The target is a DUF551 domain-containing protein from Erwiniaceae, possibly a single domain of it: MLKSFKWVEVGGDIPSDVLSTAYETGAGRVICAVCEVDEALQGVGFPRLVWAYLDMDYNGMICRNTGQDISQYVVRWLPVDGAA

The starting design is a minibinder of 89 residues: MSEEDKEKLKKILKEASKEMKKILDKYELDSEEFDEGLEKIVEKLRDEIIKILKKNGIKIKESPETLAKIVMMAYHADVMGGDFLSFFQ

Modelled complex:
Amino acid sequence: MLKSFKWVEVGGDIPSDVLSTAYETGAGRVICAVCEVDEALQGVGFPRLVWAYLDMDYNGMICRNTGQDISQYVVRWLPVDGAA
Amino acid sequence: MSEEDKEKLKKILKEASKEMKKILDKYELDSEEFDEGLEKIVEKLRDEIIKILKKNGIKIKESPETLAKIVMMAYHADVMGGDFLSFFQ
């Protein structure tokens, strides 16, 4: 059941069905995501799974809680749809 | 959403976060054991979460995948001290 999660690997292509989840915000076009992050980021107090968004104009993964660009720490990420 | 429903939902999600921490500490994300553990967390909480959300007019896809993603986001909020409920807005 949950084996159907299609994690996007960092460095790979973003599948077209994931790209279709992008939407416009006041800050630009984004894809909402949950990221698995490496131990370096965890070592400063972040959880292993981080709720974030891919800012498609900036081309960076941004932590929703802190506003930090965490792209260098992301191992893989999972697109999340908002409620709707 | 009433303060009572907010508190009920926060309590449910905080318990889910606690269970999520246990499986994250023990298993790799791509392991069968992680998937099974997450499925159990979702099954325990599904009916009550959906009931509260429907009562409050919040529409979500009622799939185990969507609920699992909500649990993942709740885990993040619990650890980071964020608002558990912001991802329903």
């Amino acid at each position: 059941m949950l084996k159907s999660f299609k994690w996007v690997e960092v460095g790979g292509d973003i599948p077209s069905d994931v790209l279709s989840t992008a939407y416009e915000t006041g800050a630009g076009r984004v894809i909402c995501a949950v990221c698995e992050v490496d131990e370096a980021l965890q070592g400063v107090g972040f959880p292993r799974l981080v709720w974030a968004y891919l800012d498609m104009d900036y081309n960076g993964m941004i932590c929703r809680n802190t506003g930090q660009d965490i792209s260098q720490y992301v191992v893989r990420w999972l697109p999340v749809d908002g409620a709707a | 959403m009433s303060e009572e429903d907010k508190e009920k939902l926060k309590k449910i999600l905080k318990e889910a976060s606690k269970e999520m921490k246990k499986i994250l500490d023990k298993y790799e994300l791509d392991s069968e054991e992680f998937d099974e553990g997450l499925e159990k967390i979702v099954e325990k909480l599904r009916d009550e979460i959906i009931k509260i959300l429907k009562k409050n007019g919040i529409k979500i896809k009622e799939s185990p995948e969507t609920l699992a993603k909500i649990v993942m986001m709740a885990y993040h909020a619990d650890v980071m001290g964020g608002d558990f409920l912001s991802f329903f807005q």

Let's look at the site. The target offers a largely hydrophobic surface, with V34, L49, V50, W51 and L78 on its strands. Around them lie the N-terminal residues M1, L2, F5 and W7, a loop carrying F46, P47 and R48, and a C-terminal stretch that includes V80 and D81. The binder lays its third helix across this surface, while its second helix meets the target's N terminus and the loop after its first helix runs past the target's R48. Every structure and binding outcome here is a computational prediction, not a measurement. Each mutant is built on the running best and compared with it, and all mutations are in the binder.

We begin with M73→I, which is computed to be favorable. In the third helix, methionine rests against the target's W51. Isoleucine keeps that contact and adds the target's V34, while the binder's F87 picks up the target's A83. A compact, branched side chain probably fills the space between valine and tryptophan better than a flexible one. This becomes the running best.

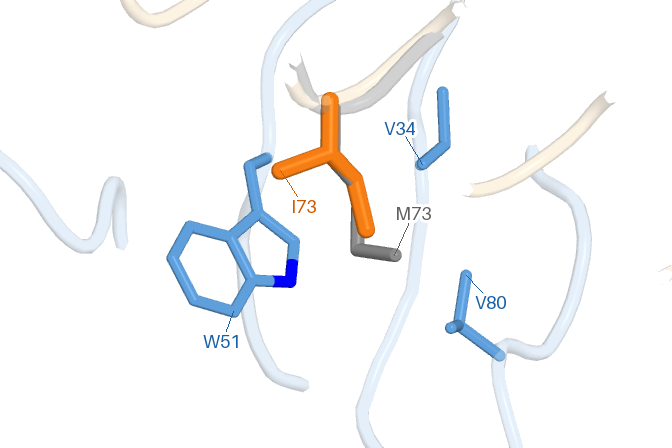
M73→I near the target's V34, W51 and V80, with the old side chain in gray, the new one in orange and target residues in blue. Here and below, any dashes link polar atoms that lie close in one sampled model; the description keeps to bonds found in a majority of the models.

L38→K is computed to be strongly unfavorable. The leucine, in the second helix, lies against the target's L2. With lysine, the binder has no reliably predicted placement, so there are no new contacts to read. A reasonable inference is that a charge is poorly tolerated in this greasy spot. We keep the leucine.

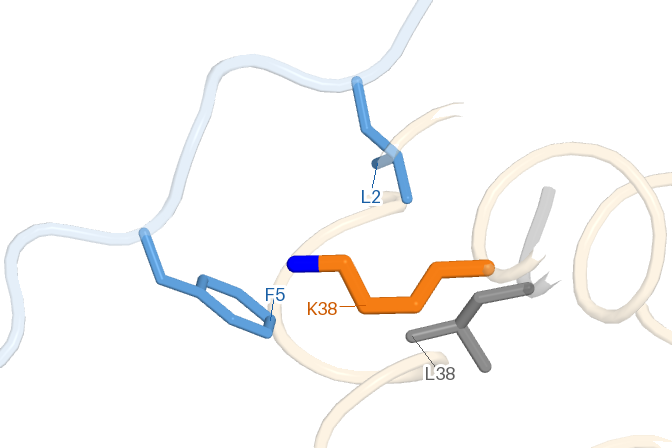
L38→K beside the target's L2 and F5.

Now a pair, L29→V/E32→D, and it is computed to be favorable. The binder's loop residue L29 touches the target's W7, E36 and R48. Valine retains W7 and E36, trades R48 for R76, and makes a backbone hydrogen bond to W7. In the second helix, the shorter aspartate gives up the salt bridge from E32 to the target's K3. The binder's E39 gains a hydrogen bond to the backbone of the target's M1, though the binder's E28 and D30 come close to like charges, the target's E36 and E9. A better seated loop may outweigh those costs, but we cannot divide the credit. Both mutations are carried forward.

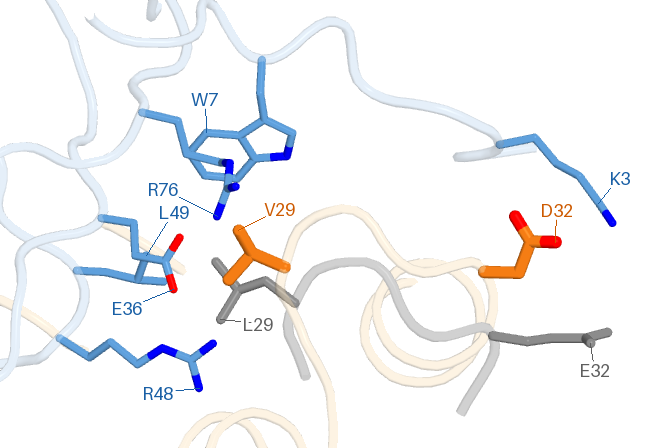
L29→V/E32→D with the target's K3, W7, E36, R48, L49 and R76.

E65→P is computed to be unfavorable. Near the start of the third helix, the glutamate lies against the target's L2 and F5, and proline does too. Farther along, the binder's H76 loses the target's P47. The local contacts explain little, though proline could alter how the helix sits. Glutamate stays.

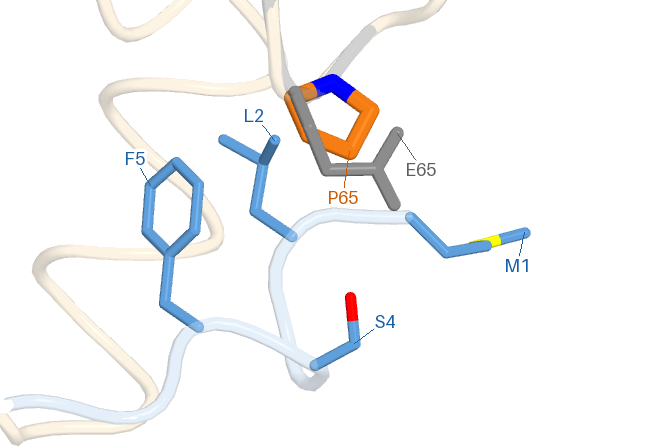
E65→P near the target's M1, L2, S4 and F5.

The combination V29→L/H76→A is also computed to be unfavorable. Restoring leucine in the loop loses the target's W7 and R76, leaving it against E36 and L49. In the third helix, H76 touches the target's P47, V50, W51 and N65, with hydrogen bonds to N65 and the W51 backbone. Alanine keeps only the nonpolar contacts with V50 and W51. The binder's D32 gains a salt bridge to the target's K3 and the like-charge encounters disappear, yet that is not enough. Either mutation could be responsible, and neither is kept.

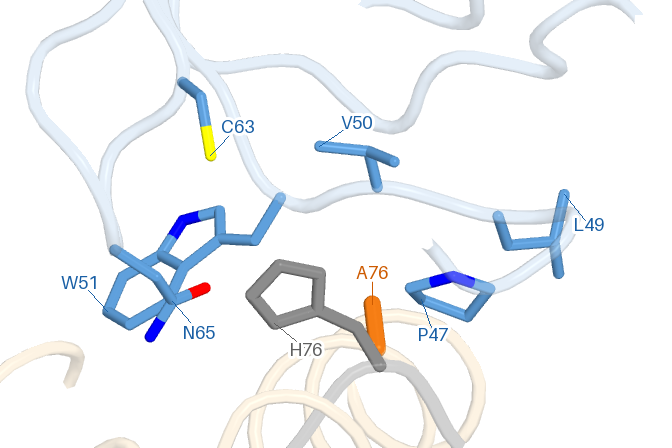
H76→A with the target's P47, L49, V50, W51, C63 and N65.

Back in the second helix, L38→M is computed to be unfavorable. Methionine holds no lasting contact with the target, where leucine has L2. The binder's M72 also loses the target's W7, despite gains elsewhere around the target's L49 and V80. So being hydrophobic seems insufficient at position 38, and leucine's branched shape probably matters. The running best is unchanged.

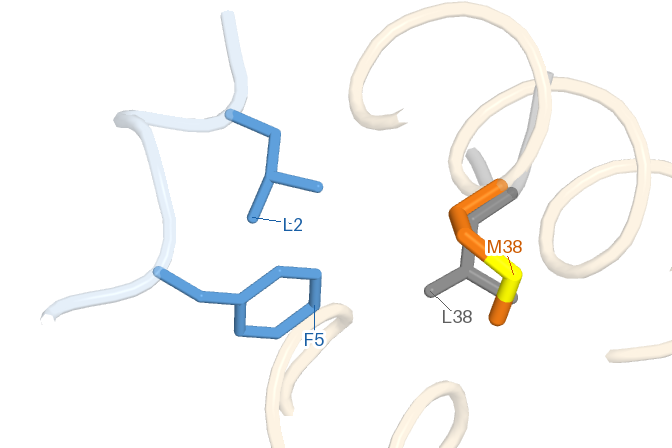
L38→M next to the target's L2 and F5.

For M72→A, the change is computed to be unfavorable. This methionine reaches from the third helix into a cluster formed by the target's F5, W7, V34, L49 and L78. Alanine only grazes V34 and L49, and the binder's E39 and E65 both lose the target's L2. The binder's M20 and Y75 now touch the target's L49, but a methyl group likely leaves the cluster underfilled. We retain methionine.

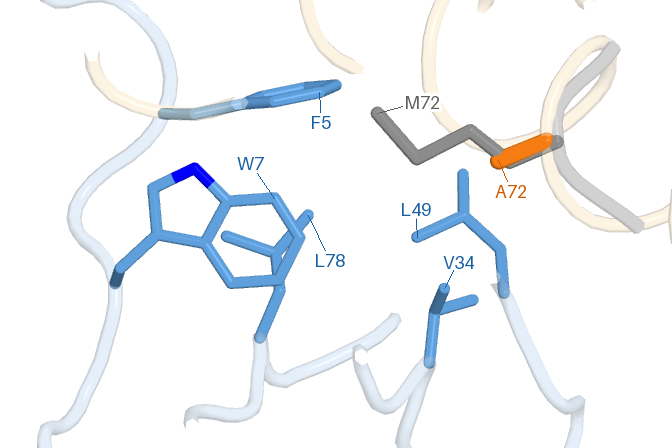
M72→A among the target's F5, W7, V34, L49 and L78.

D35→N is computed to be favorable. From the second helix, the aspartate just brushes the target's L2, K3, S4 and F5, and asparagine brushes the same stretch apart from K3. The clearer difference is at the binder's D30, which settles against the target's W7 and is no longer near its E9. Removing a negative charge from this acidic part of the binder may help the loop sit comfortably. Asparagine joins the running best.

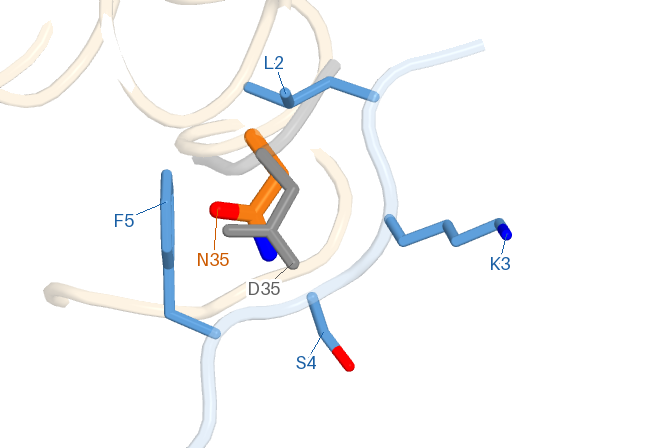
D35→N alongside the target's L2, K3, S4 and F5.

S2→N is computed to be neutral. At the binder's own N terminus, neither serine nor asparagine makes a sustained contact with the target, as we might expect for a position away from the interface. Serine remains.

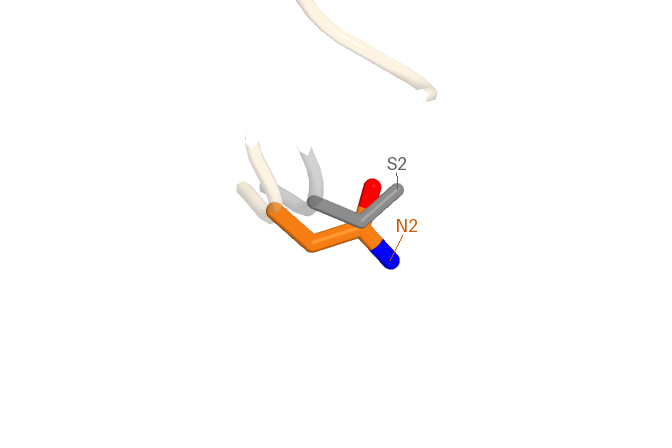
S2→N, with no target residue close enough to be drawn.

Next comes L38→Q/F87→W, computed to be unfavorable. In the running best, L38 now touches both L2 and F5 of the target, whereas glutamine merely skims F5. Near the binder's C terminus, tryptophan contacts the same target residues as phenylalanine, W51 and A83. The binder's I73 also loses the target's V34. Losing leucine fits the earlier results at position 38, but the larger ring may contribute too. We take neither.

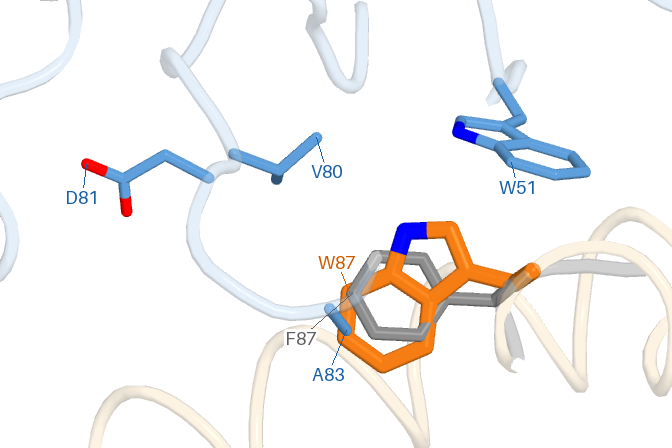
F87→W near the target's W51, V80, D81 and A83.

With Y27→A/E36→I, the effect is computed to be neutral. The binder's loop residue 27 hydrogen bonds to the target's R48 through its backbone, so alanine can do that just as tyrosine does. Position 36, in the binder's second helix, stays clear of the target as either residue. Elsewhere the binder's Y75 gains the target's L49 and its M72 loses the target's L78. Neither mutated side chain appears central, and the running best stands.

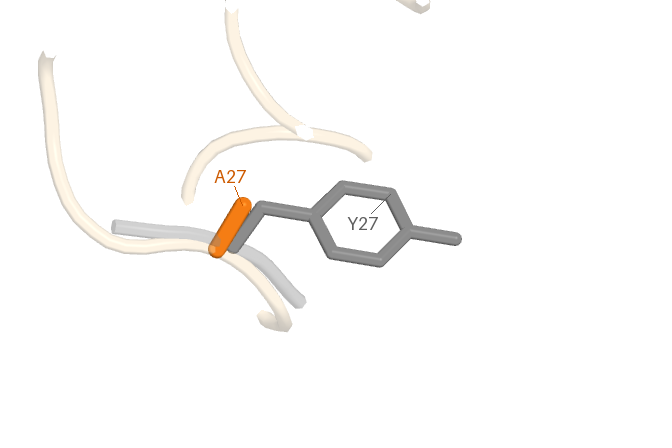
Y27→A, with no target residue near enough to show.

E36→D/I73→L is computed to be unfavorable. The binder's position 36 again makes no lasting contact. At 73, leucine keeps the target's W51 but loses V34, the contact isoleucine added. The binder's E39 also loses its hydrogen bond to the target's M1, and its E65 loses the target's L2. Position 73 is the likelier cause, since leucine branches farther from the backbone and may fit differently, although the pair does not isolate it. Both are set aside.

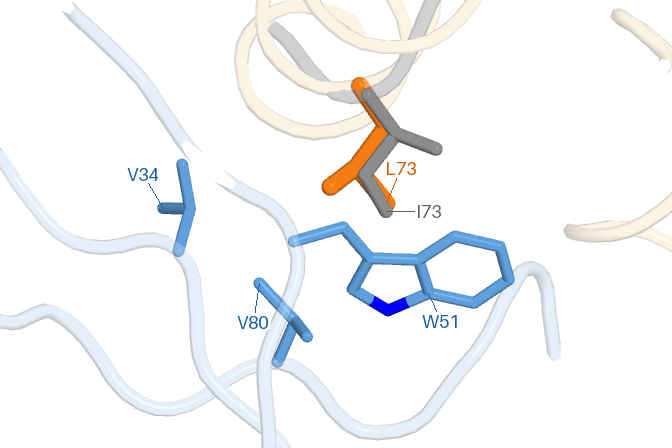
I73→L with the target's V34, W51 and V80.

E39→Y is computed to make little difference. The second-helix glutamate touches the target's M1 and L2 and hydrogen bonds to their backbones. Tyrosine instead lies against L2 and F5 and bonds to the backbone of K3. Meanwhile the binder's N35 gains the target's F5, but K69 loses it, L38 loses the target's L2, and E28 loses its salt bridge to the target's R48. The gains and losses seem to cancel, so we stay with glutamate.

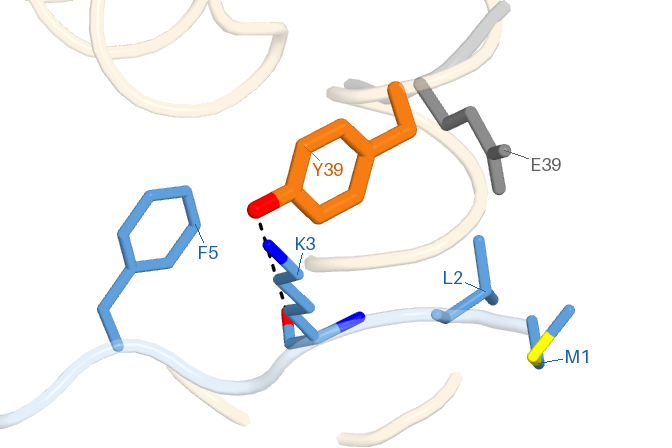
E39→Y beside the target's M1, L2, K3 and F5.

E65→V is computed to be unfavorable. Valine holds the target's F5 but lets go of L2. That cannot be the whole story at this position, because proline keeps both and is also disfavored. Both replacements are shorter than glutamate, uncharged and generally less suited to helices, and any of those properties could matter. Again, glutamate stays.

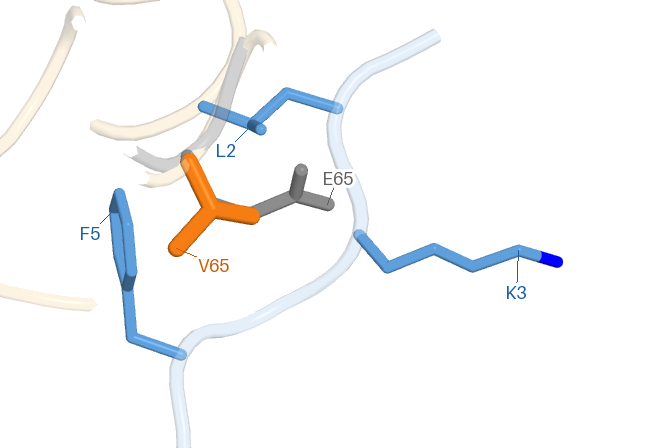
E65→V near the target's L2, K3 and F5.

Two mutations in the third helix, T66→Q/A77→N, are together computed to be favorable. Neither original residue holds a contact with the target. The longer glutamine reaches the backbone of the target's D81 with a hydrogen bond, while asparagine lightly touches the target's W51 and N65. The binder's K61 also forms a salt bridge with D81, and its V29 gains a backbone hydrogen bond to the target's R76. These polar additions plausibly outweigh lost contacts with the target's M1 and W7, though neither mutation is tested alone. Both enter the running best.

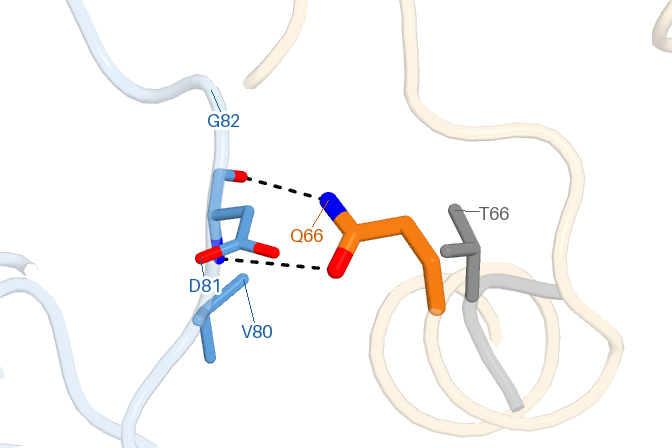
T66→Q with the target's V80, D81 and G82.

A68→S/I73→N is computed to be strongly unfavorable. In the third helix, A68 nestles against the target's L2 and F5, and serine retains only F5. Asparagine at 73 keeps the target's W51 but loses V34. The binder's hydrogen bonds from V29 to the target's R76 and from Q66 to its D81 go as well. Both mutations put polar groups against hydrophobic surface, where shedding water is probably costly. We cannot apportion the effect, and we keep neither.

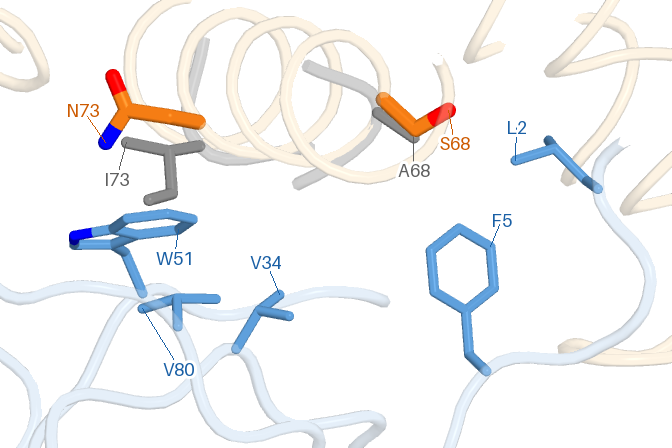
A68→S/I73→N with the target's L2, F5, V34, W51 and V80.

P64→L is computed to be neutral. At the start of the third helix, proline touches the target's L2, and leucine touches M1 instead. The binder's D30 gains a hydrogen bond to the backbone of the target's F5. This looks like an even exchange at the edge of the site, and proline remains.

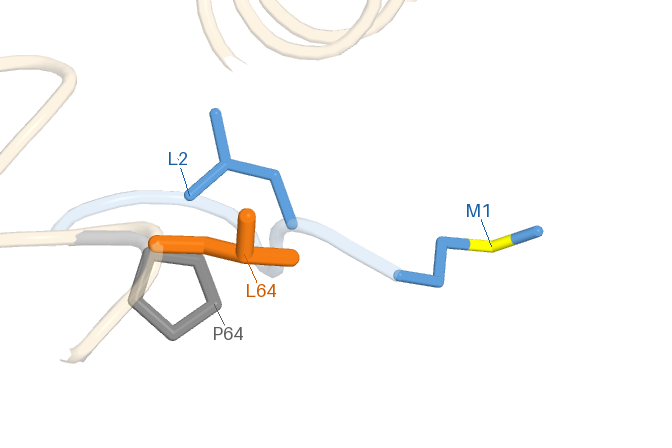
P64→L beside the target's M1 and L2.

The best design overall therefore carries L29→V/E32→D/D35→N/T66→Q/M73→I/A77→N. It is computed to be far more favorable than the start, with a confidently predicted interface.

Its sequence is: MSEEDKEKLKKILKEASKEMKKILDKYEVDSDEFNEGLEKIVEKLRDEIIKILKKNGIKIKESPEQLAKIVMIAYHNDVMGGDFLSFFQ

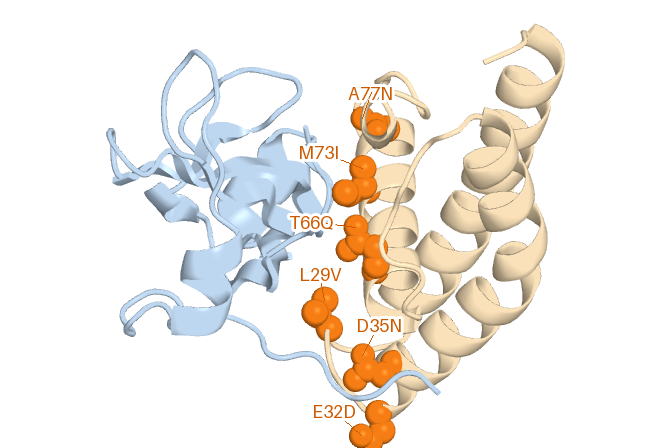
The whole final complex, with the target in pale blue, the binder in pale orange and side chains that differ from the start as orange spheres.

So what does this target want? The predictions favor a closely fitted hydrophobic center: a long methionine at binder position 72 for the target's F5, V34, L49 and L78, and isoleucine at 73 spanning its V34 and W51. Against the target's L2 and F5, they favor leucine at 38 and glutamate at 65. The designs that fare best also keep a small alanine at 68 and a hydrogen-bonding histidine at 76, though these are only changed in pairs.

Around that center, the predictions favor neutral asparagine at binder position 35, valine at 29 together with aspartate at 32, and glutamine at 66 together with asparagine at 77, a pair that extends polar contact to the target's D81. Binder positions 2, 27, 39 and 64 appear tolerant of the replacements tried. What the predictions disfavor is shrinking 72, putting proline or valine at 65, exchanging leucine 38 even for methionine, and above all bringing charged or polar side chains onto the target's hydrophobic surface.